User: The target is an ankyrin from Tremellales: MPSTKPSAEESDEFLLSCRYGELEEVQAYISQFGEEAIVEARDNRGNTALHMCCANGHIDILQALLPHLPPSFLQQTNTAGSPPLHWAILNNQVAVVKLLSELPEEKGGGLPLLHQQNRAKRDAFTEALFHGEGKEEIAGYIEGYLFKAEGDGTDGEGEIKMTAGEVEEAQEGDKGAEEEAVKELEEKAKDVRIGEQ
The starting design is an 83-residue minibinder: SLEAELEVIAMAINLAFHRADPDDEEDQRVIDELLSLYRRTFAKKQRGGKGDGSAIDEALSIASKLGVSQDEVEAALKEKARR

Structure prediction before any mutation:
């Protein structure tokens, strides 16, 4: 028997439920219409259910959707070429970024997701740096993850052993470090002036 | 500290990114150079290394190729620290 197809109105309401975090409504849609209906739901800009819940930080919605999605769906882009992870970064949704990064690659997460580029040729890390203000925790988390996963230090003996819970070792936005950075630059300006002949 | 040096490098990258012509290969090489410095400095921090300020000097030298000055990086960091 073919699965029941949602109307355009039911599909639009599903996307709104993902946007607003209405878990019971999302679960009802899944039960009534099945997995194909989740994948096919798009707004007029190509945004998927994942774009909606990721941008808005609804971890419970994301976790309810993931078991019903092919792993490759995490890389599905909207018409502007942006995947759901980049929308989470734009909206500073740290928990979403961590959850998706920590998913096994066989479930669609991890390095392939982090290295995916949008149309501006920015991956997750450079997208966070490009937007700058307020994204320091996400940028630090991603770099920490990439360091652990890719082990690209020139000295292999410096490798840090990490458990799944330690991926968060990366820097959160730290006012102390920002203030220290200012002081270091001020001290270097003094040293330059003193060192001039 | 290396944490402070990473903050300086990240700000230099942000400012360089907004000045670089995305179609200019030399500008993009400057961006790539800053990103490489960030990754090496981050790796040094993860290995328990100590900062001596040399990464800041290197970041400012690289960013200057795009017209990003030390004063601009300092001003941007001060603004960020104020919120």
């Amino acid at each position: 028997m073919p699965s029941t197809k949602p109307s355009a109105e039911e599909s639009d309401e599903f996307l709104l439920s993902c946007r607003y975090g209405e878990l019971e409504e999302v679960q009802a849609y899944i039960s009534q219409f099945g997995e194909e209906a989740i994948v096919e739901a798009r707004d007029n800009r190509g945004n998927t259910a994942l774009h909606m819940c990721c941008a808005n930080g609804h971890i419970d919605i994301l976790q309810a959707l993931l078991p019903h999605l092919p792993p490759s769906f995490l890389q599905q882009t909207n018409t502007a070429g942006s995947p759901p992870l980049h929308w989470a970064i734009l909206n500073n949704q740290v928990a979403v970024v961590k959850l998706l990064s920590e998913l096994p690659e066989e479930k669609g997460g991890g390095l392939p997701l982090l290295h995916q580029q949008n149309r501006a040729k920015r991956d997750a890390f450079t997208e966070a740096l490009f937007h700058g203000e307020g994204k320091e925790e996400i940028a630090g988390y991603i770099e920490g993850y990439l360091f652990k996963a890719e082990g690209d230090g020139t000295d292999g003996e410096g490798e840090i052993k990490m458990t799944a819970g330690e991926v968060e070792e990366a820097q959160e936005g730290d006012k102390g470090a920002e203030e220290e950075a200012v002081k270091e630059l001020e001290e270097k300006a003094k040293d330059v002036r003193i060192g001039e002949q | 500290s290396l944490e402070a040096e990473l903050e300086v490098i990240a700000m230099a990258i942000n400012l360089a990114f907004h000045r670089a012509d995305p179609d200019d290969e030399e500008d993009q090489r400057v961006i790539d150079e800053l990103l490489s410095l960030y990754r090496r400095t981050f790796a040094k921090k993860q290995r328990g290394g100590k900062g001596d300020g040399s990464a800041i000097d290197e970041a400012l030298s690289i960013a200057s190729k795009l017209g990003v000055s030390q004063d601009e990086v300092e001003a941007a960091l001060k603004e960020k620290a104020r919120r």
Where do the two meet?

Model: All structures and outcomes here are computational estimates, with no measurement behind them. Binder helices 1 and 2 cover a largely nonpolar patch formed by target Phe125, Thr126, Leu129, Phe130 and Phe147, bordered by the acidic Glu143 and Glu150. The start of binder helix 1 joins helices 3 and 4 around a glutamate-rich target helix, where Ala181, Val182 and Leu185 offer more nonpolar surface.

User: How does the first trial, Glu7Phe/Arg39Lys/Lys78Ile, compare with the start?

Model: Predicted binding is about the same, so the start remains the incumbent, the design on which the next trial builds. In helix 1, Phe7 removes a negative charge near target Glu178 and lies against Asp174, Ala177 and Glu178. In helix 2, Lys39 touches target Phe125 and Glu143 but lacks the arginine's salt bridges to Glu143 and Glu150. In helix 4, Ile78 still meets target Val182 but gives up the salt bridge to Glu186. Gains and losses may cancel.

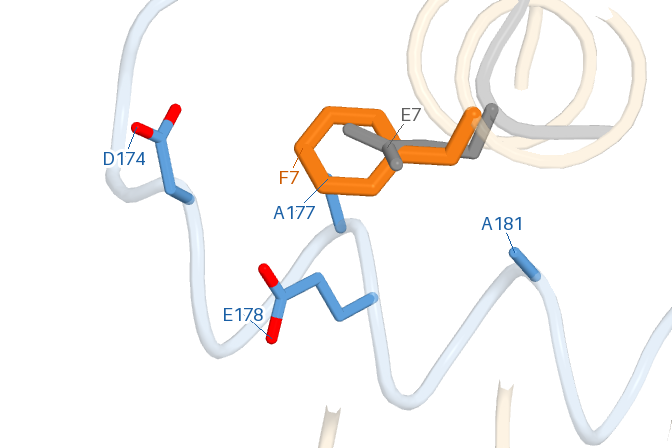
Glu7Phe, with the old side chain in gray and the new in orange, beside target Asp174, Ala177, Glu178 and Ala181 in blue. Dashes in these pictures mark polar contacts in a single prediction; a bond that most other predictions lack is treated as absent in the text.

User: What about Glu3Leu/Glu74Thr?

Model: This variant is a better predicted binder and becomes the incumbent. Binder position 3 only grazes target Ala177 with either side chain. In helix 4, Glu74 rests on target Leu185 but also lies against the like-charged Glu186, whereas Thr74 keeps just the leucine contact. Relief of repulsion is a plausible reason, though the trial does not separate the two substitutions.

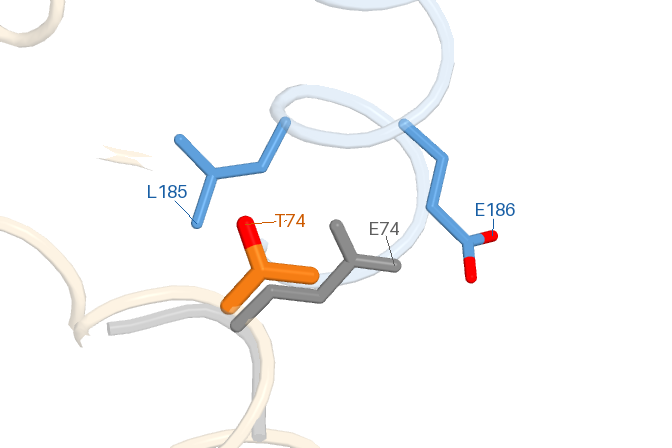
Glu74Thr beside target Leu185 and Glu186.

User: And Thr74Leu at that same position?

Model: It performs much like the incumbent in silico, so Thr74 stays. The leucine reaches beyond target Leu185 to Val182 and Glu186, while binder Val73 gains contact with target Leu185 and binder Val8 loses it. Extra nonpolar surface at position 74 seems to add little once the charge is gone.

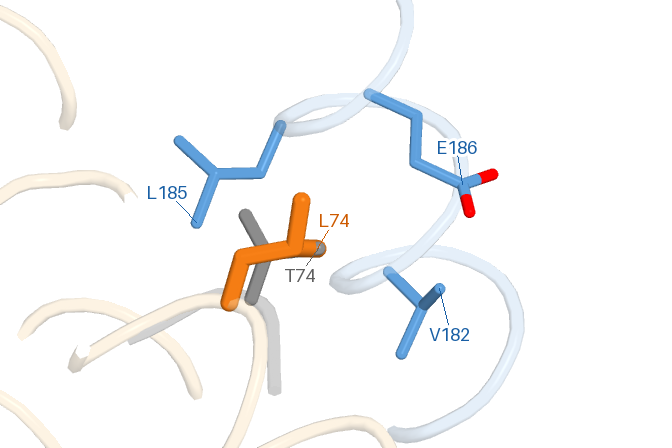
Thr74Leu with target Val182, Leu185 and Glu186.

User: What does Asn14Tyr/Leu77Arg do?

Model: The pair is expected to reduce affinity and is dropped. Asn14, in binder helix 1, hydrogen-bonds to the backbone of target Leu129 and Phe130. Tyrosine trades those bonds for packing against target Phe130, His131 and Gly132. In helix 4, Arg77 puts a charged side chain against target Leu185, which the original leucine hardly reaches. Either the lost bonds or the charge beside a nonpolar surface could be responsible.

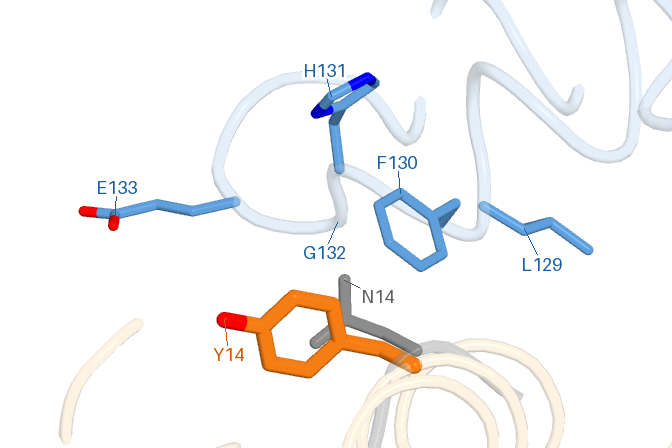
Asn14Tyr alongside the target stretch from Leu129 to Glu133.

User: How does Lys45Arg fare?

Model: Expected affinity is essentially unchanged, and the incumbent stands. Lys45, in binder helix 2, merely brushes target Glu166, Val167 and Glu169, and the arginine is similarly loose against Ala170. Keeping the charge at such a peripheral position probably changes little.

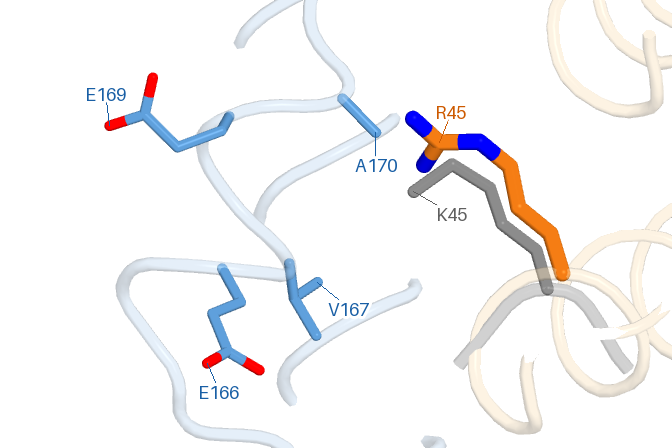
Lys45Arg near target Glu166, Val167, Glu169 and Ala170.

User: What happens with Leu3Glu/Leu35Val/Tyr38His?

Model: It is expected to be a far stronger binder, and all three substitutions carry forward. Position 3 returns to glutamate, still at the fringe of target Ala177. In helix 2, Val35 touches target Phe125 as well as the Thr126 that leucine contacts. His38 keeps the tyrosine's packing against target Phe125 and Glu143 and adds a hydrogen bond to Glu143.

Nearby, binder Arg39 exchanges a salt bridge with target Glu143 for one with Glu150 and settles against Leu146, and binder Pro22 meets target Ala120. The smaller side chains may let helix 2 seat more snugly, with histidine's ring nitrogen well placed for the carboxylate, but the gain belongs to the set.

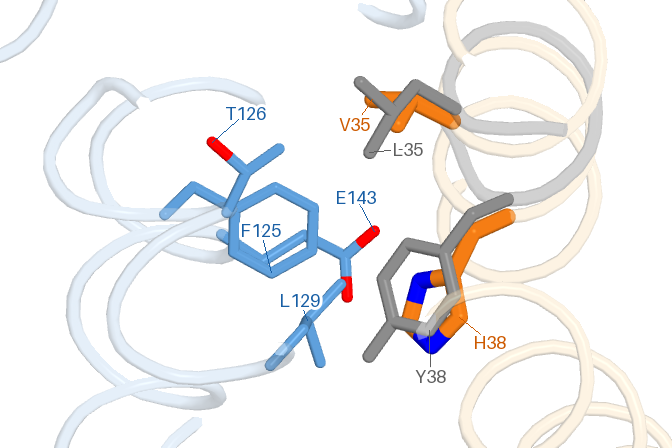
Tyr38His and Leu35Val with target Phe125, Thr126, Leu129 and Glu143.

User: What is the effect of Arg39Ile?

Model: It underperforms by a wide margin in silico, so the arginine stays. Binder Arg39 lies along target Leu146 and Asp152 and forms a salt bridge with Glu150. Isoleucine loses all of this and scarcely reaches target Glu143. A new salt bridge from binder Arg47 to target Asp152 does not make up for it. As a lone substitution, this suggests that the acidic patch favors a long, positive side chain.

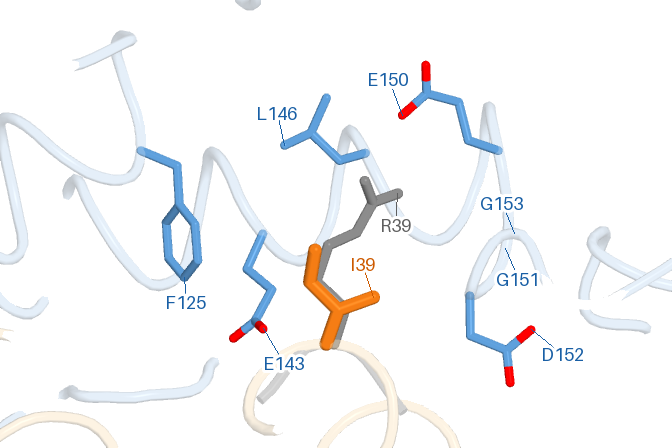
Arg39Ile among target Glu143, Leu146, Glu150 and Asp152.

User: And Val8Ile/Gln46Met?

Model: It is neither a better nor a poorer predicted binder, and is not kept. In helix 1, Ile8 touches target Ala181 and Leu185 just as valine does. In helix 2, Met46 retains the glutamine's contact with target Phe147 and extends to Glu166 and Val167, with no evident benefit.

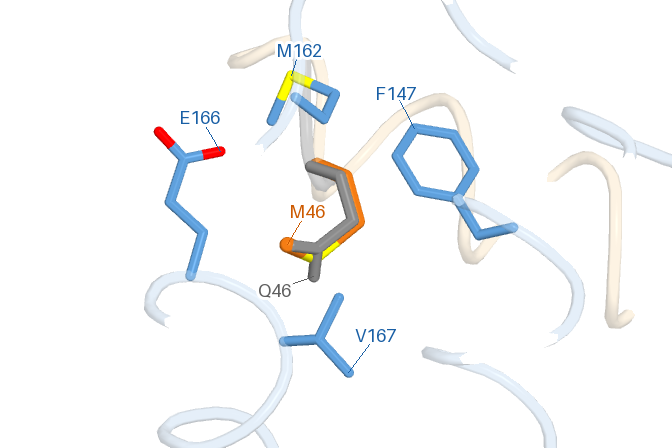
Gln46Met beside target Phe147, Met162, Glu166 and Val167.

User: How does Val35Gln/Arg39Tyr/Thr74Val turn out?

Model: This is expected to be a much weaker binder, and the incumbent holds. The prediction cannot place it reliably on the target, so its contacts are unknown. It puts a polar group at binder position 35, which faces target Phe125 and Thr126, removes the arginine that pairs with target Glu150, and takes a hydroxyl from beside target Leu185. Losing Arg39 is a reasonable suspect given Arg39Ile, but the other substitutions may contribute.

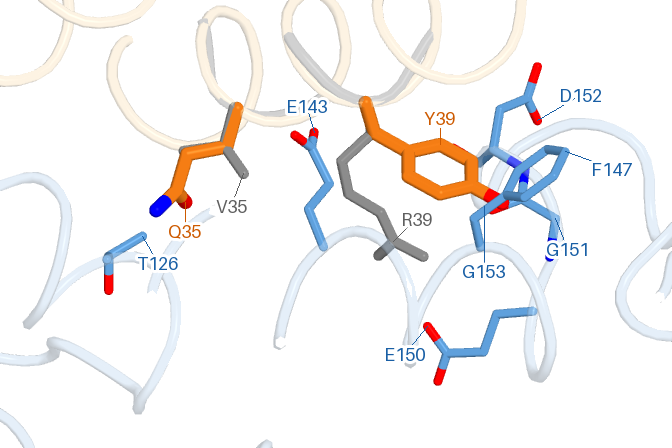
Arg39Tyr and Val35Gln, with the variant laid onto the earlier design's pose, near target Thr126, Glu143, Phe147 and Glu150.

User: What about Asn14Trp/Gln70Met/Leu77Trp?

Model: Together they are expected to hurt, and none is retained. Binder Trp14 only skims target Leu129 through Gly132, losing the asparagine's hydrogen bonds. In helix 4, Met70 still touches target Leu185 but cannot bond to its backbone as glutamine does, and Trp77 finds no lasting partner. The binder also shifts, bringing its Ile56 onto target Val182 and Leu185 and costing its Ser1 the hydrogen bonds to target Glu180 and Glu184. Nonpolar bulk seems a poor exchange for these polar links, though the causes cannot be separated.

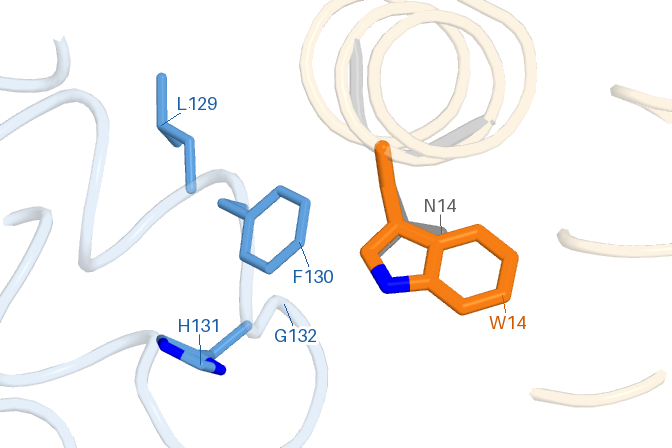
Asn14Trp, with the old binder laid onto the new pose, beside target Leu129, Phe130, His131 and Gly132.

User: What comes of Glu7Gln/Asp23Glu/Leu60Arg?

Model: It roughly ties in silico, leaving the incumbent in place. Binder Gln7 keeps its contact with target Ala177 and sheds both the contact and the charge conflict with Glu178. In a binder loop, Glu23 loses the aspartate's salt bridge to target Lys121. Position 60 in helix 3 stays marginal, near target Leu185 as leucine and Val192 as arginine. Removing a repulsion and an attraction together may balance out.

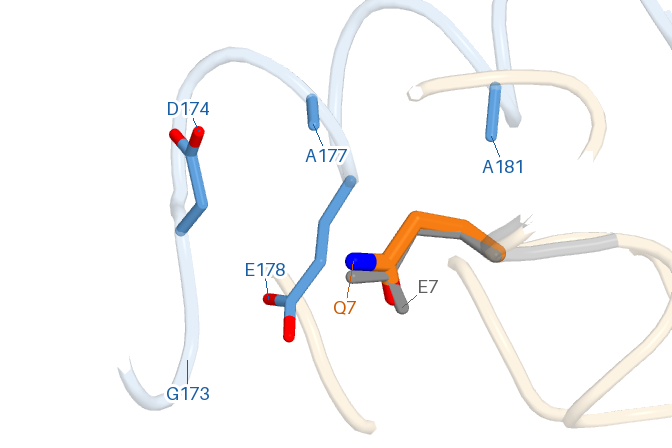
Glu7Gln with target Gly173, Asp174, Ala177 and Glu178.

User: How does Phe17Leu compare?

Model: It is expected to enhance affinity, and this variant takes over as the incumbent. In binder helix 1, Phe17 contacts target Arg122, Thr126 and Phe130. Leucine keeps these and also reaches target Leu129. Its branched side chain probably fits the hollow between them better than a flat, rigid ring.

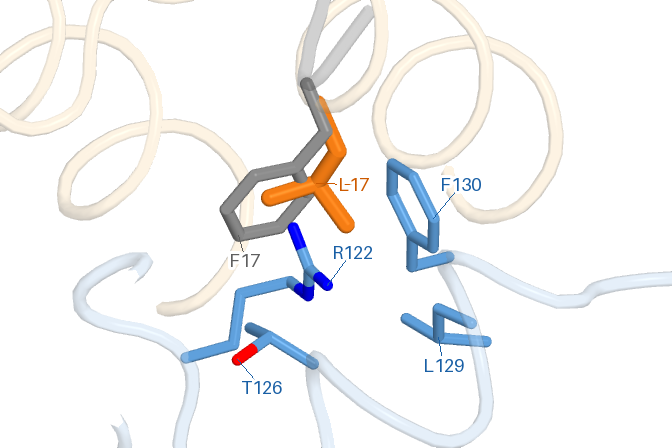
Phe17Leu against target Arg122, Thr126, Leu129 and Phe130.

User: And Val35Gly/Phe42Trp/Ala81Glu?

Model: That is a poorer predicted binder, so it is set aside. Binder Gly35 loses the valine's contact with target Phe125, and glycine tends to loosen a helix. Further along helix 2, Trp42 covers target Glu143, Gly144 and Phe147 as phenylalanine does, swapping Ala170 for Val167. In helix 4, where Ala81 makes little contact, Glu81 forms a backbone hydrogen bond to target Lys175 but brings its charge against Glu179. Lost packing and new repulsion are both plausible costs.

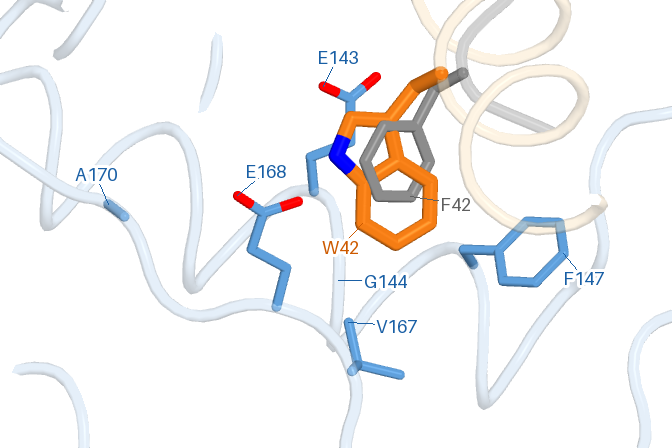
Phe42Trp beside target Glu143, Gly144, Phe147 and Val167.

User: What does Ile56Asp do?

Model: It is expected neither to help nor to hurt, and the isoleucine stays. Ile56, in binder helix 3, rests against target Glu184 and Lys188. Aspartate forms a salt bridge with the lysine but sits close to the glutamate, so attraction and repulsion may offset each other.

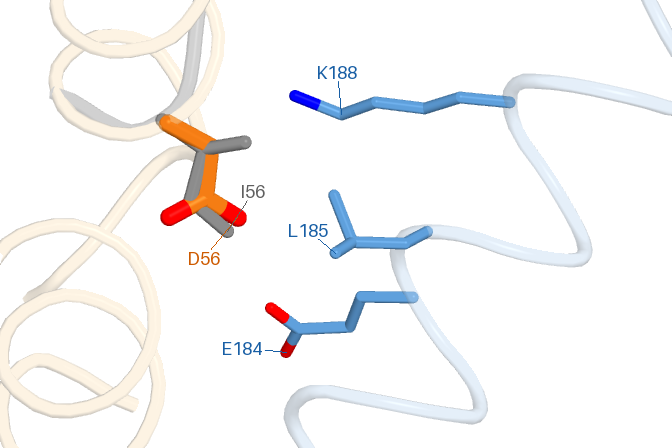
Ile56Asp near target Glu184, Leu185 and Lys188.

User: How about Ala4Val/Val35Trp?

Model: The variant underperforms the incumbent in silico and is not adopted. In helix 1, Val4 touches target Glu180 and Ala181 as alanine does, but binder Ser1 loses its hydrogen bonds to that glutamate. Binder Trp35 keeps target Phe125 and extends to Leu146, which binder Arg39 no longer contacts. Either larger side chain may be crowding a useful neighbor.

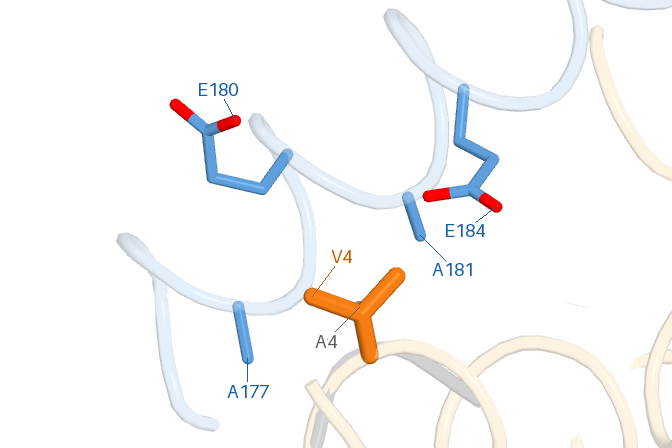
Ala4Val with target Ala177, Glu180, Ala181 and Glu184.

User: Which design ranks highest overall?

Model: The incumbent from the Phe17Leu trial, which differs from the start by Phe17Leu/Leu35Val/Tyr38His/Glu74Thr. It is a far better predicted binder than the start, and its interface is modelled with confidence.
Its sequence is: SLEAELEVIAMAINLALHRADPDDEEDQRVIDELVSLHRRTFAKKQRGGKGDGSAIDEALSIASKLGVSQDEVTAALKEKARR

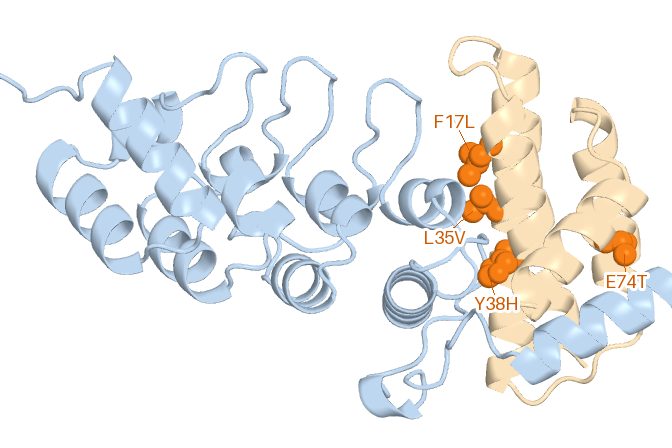
The whole final complex, with the target in pale blue, the binder in pale orange and the side chains that differ from the start as orange spheres.

User: What does this target want from a binder?

Model: The clearest evidence comes from single substitutions. The predictions favor arginine at binder position 39, reaching past target Leu146 to Glu150, and leucine over phenylalanine at 17, against target Leu129 and Phe130. From grouped substitutions, they favor a compact valine at 35 and a hydrogen-bonding histidine at 38, facing target Phe125 and Glu143, and an uncharged residue at 74 beside target Leu185 and Glu186. The best model also keeps binder Phe42 on target Phe147, small binder residues at 4 and 8 on target Ala181, and the amides of binder Asn14 and Gln70 bonded to the target backbone.

The predictions argue most strongly against removing the positive charge at binder position 39. Less certainly, since these come only in combinations, they disfavor large aromatics at 14, glycine, glutamine or tryptophan at 35, arginine or tryptophan at 77, and an acid at 81 beside target Glu179. Across the site, they favor close fit and matched polar partners over added bulk.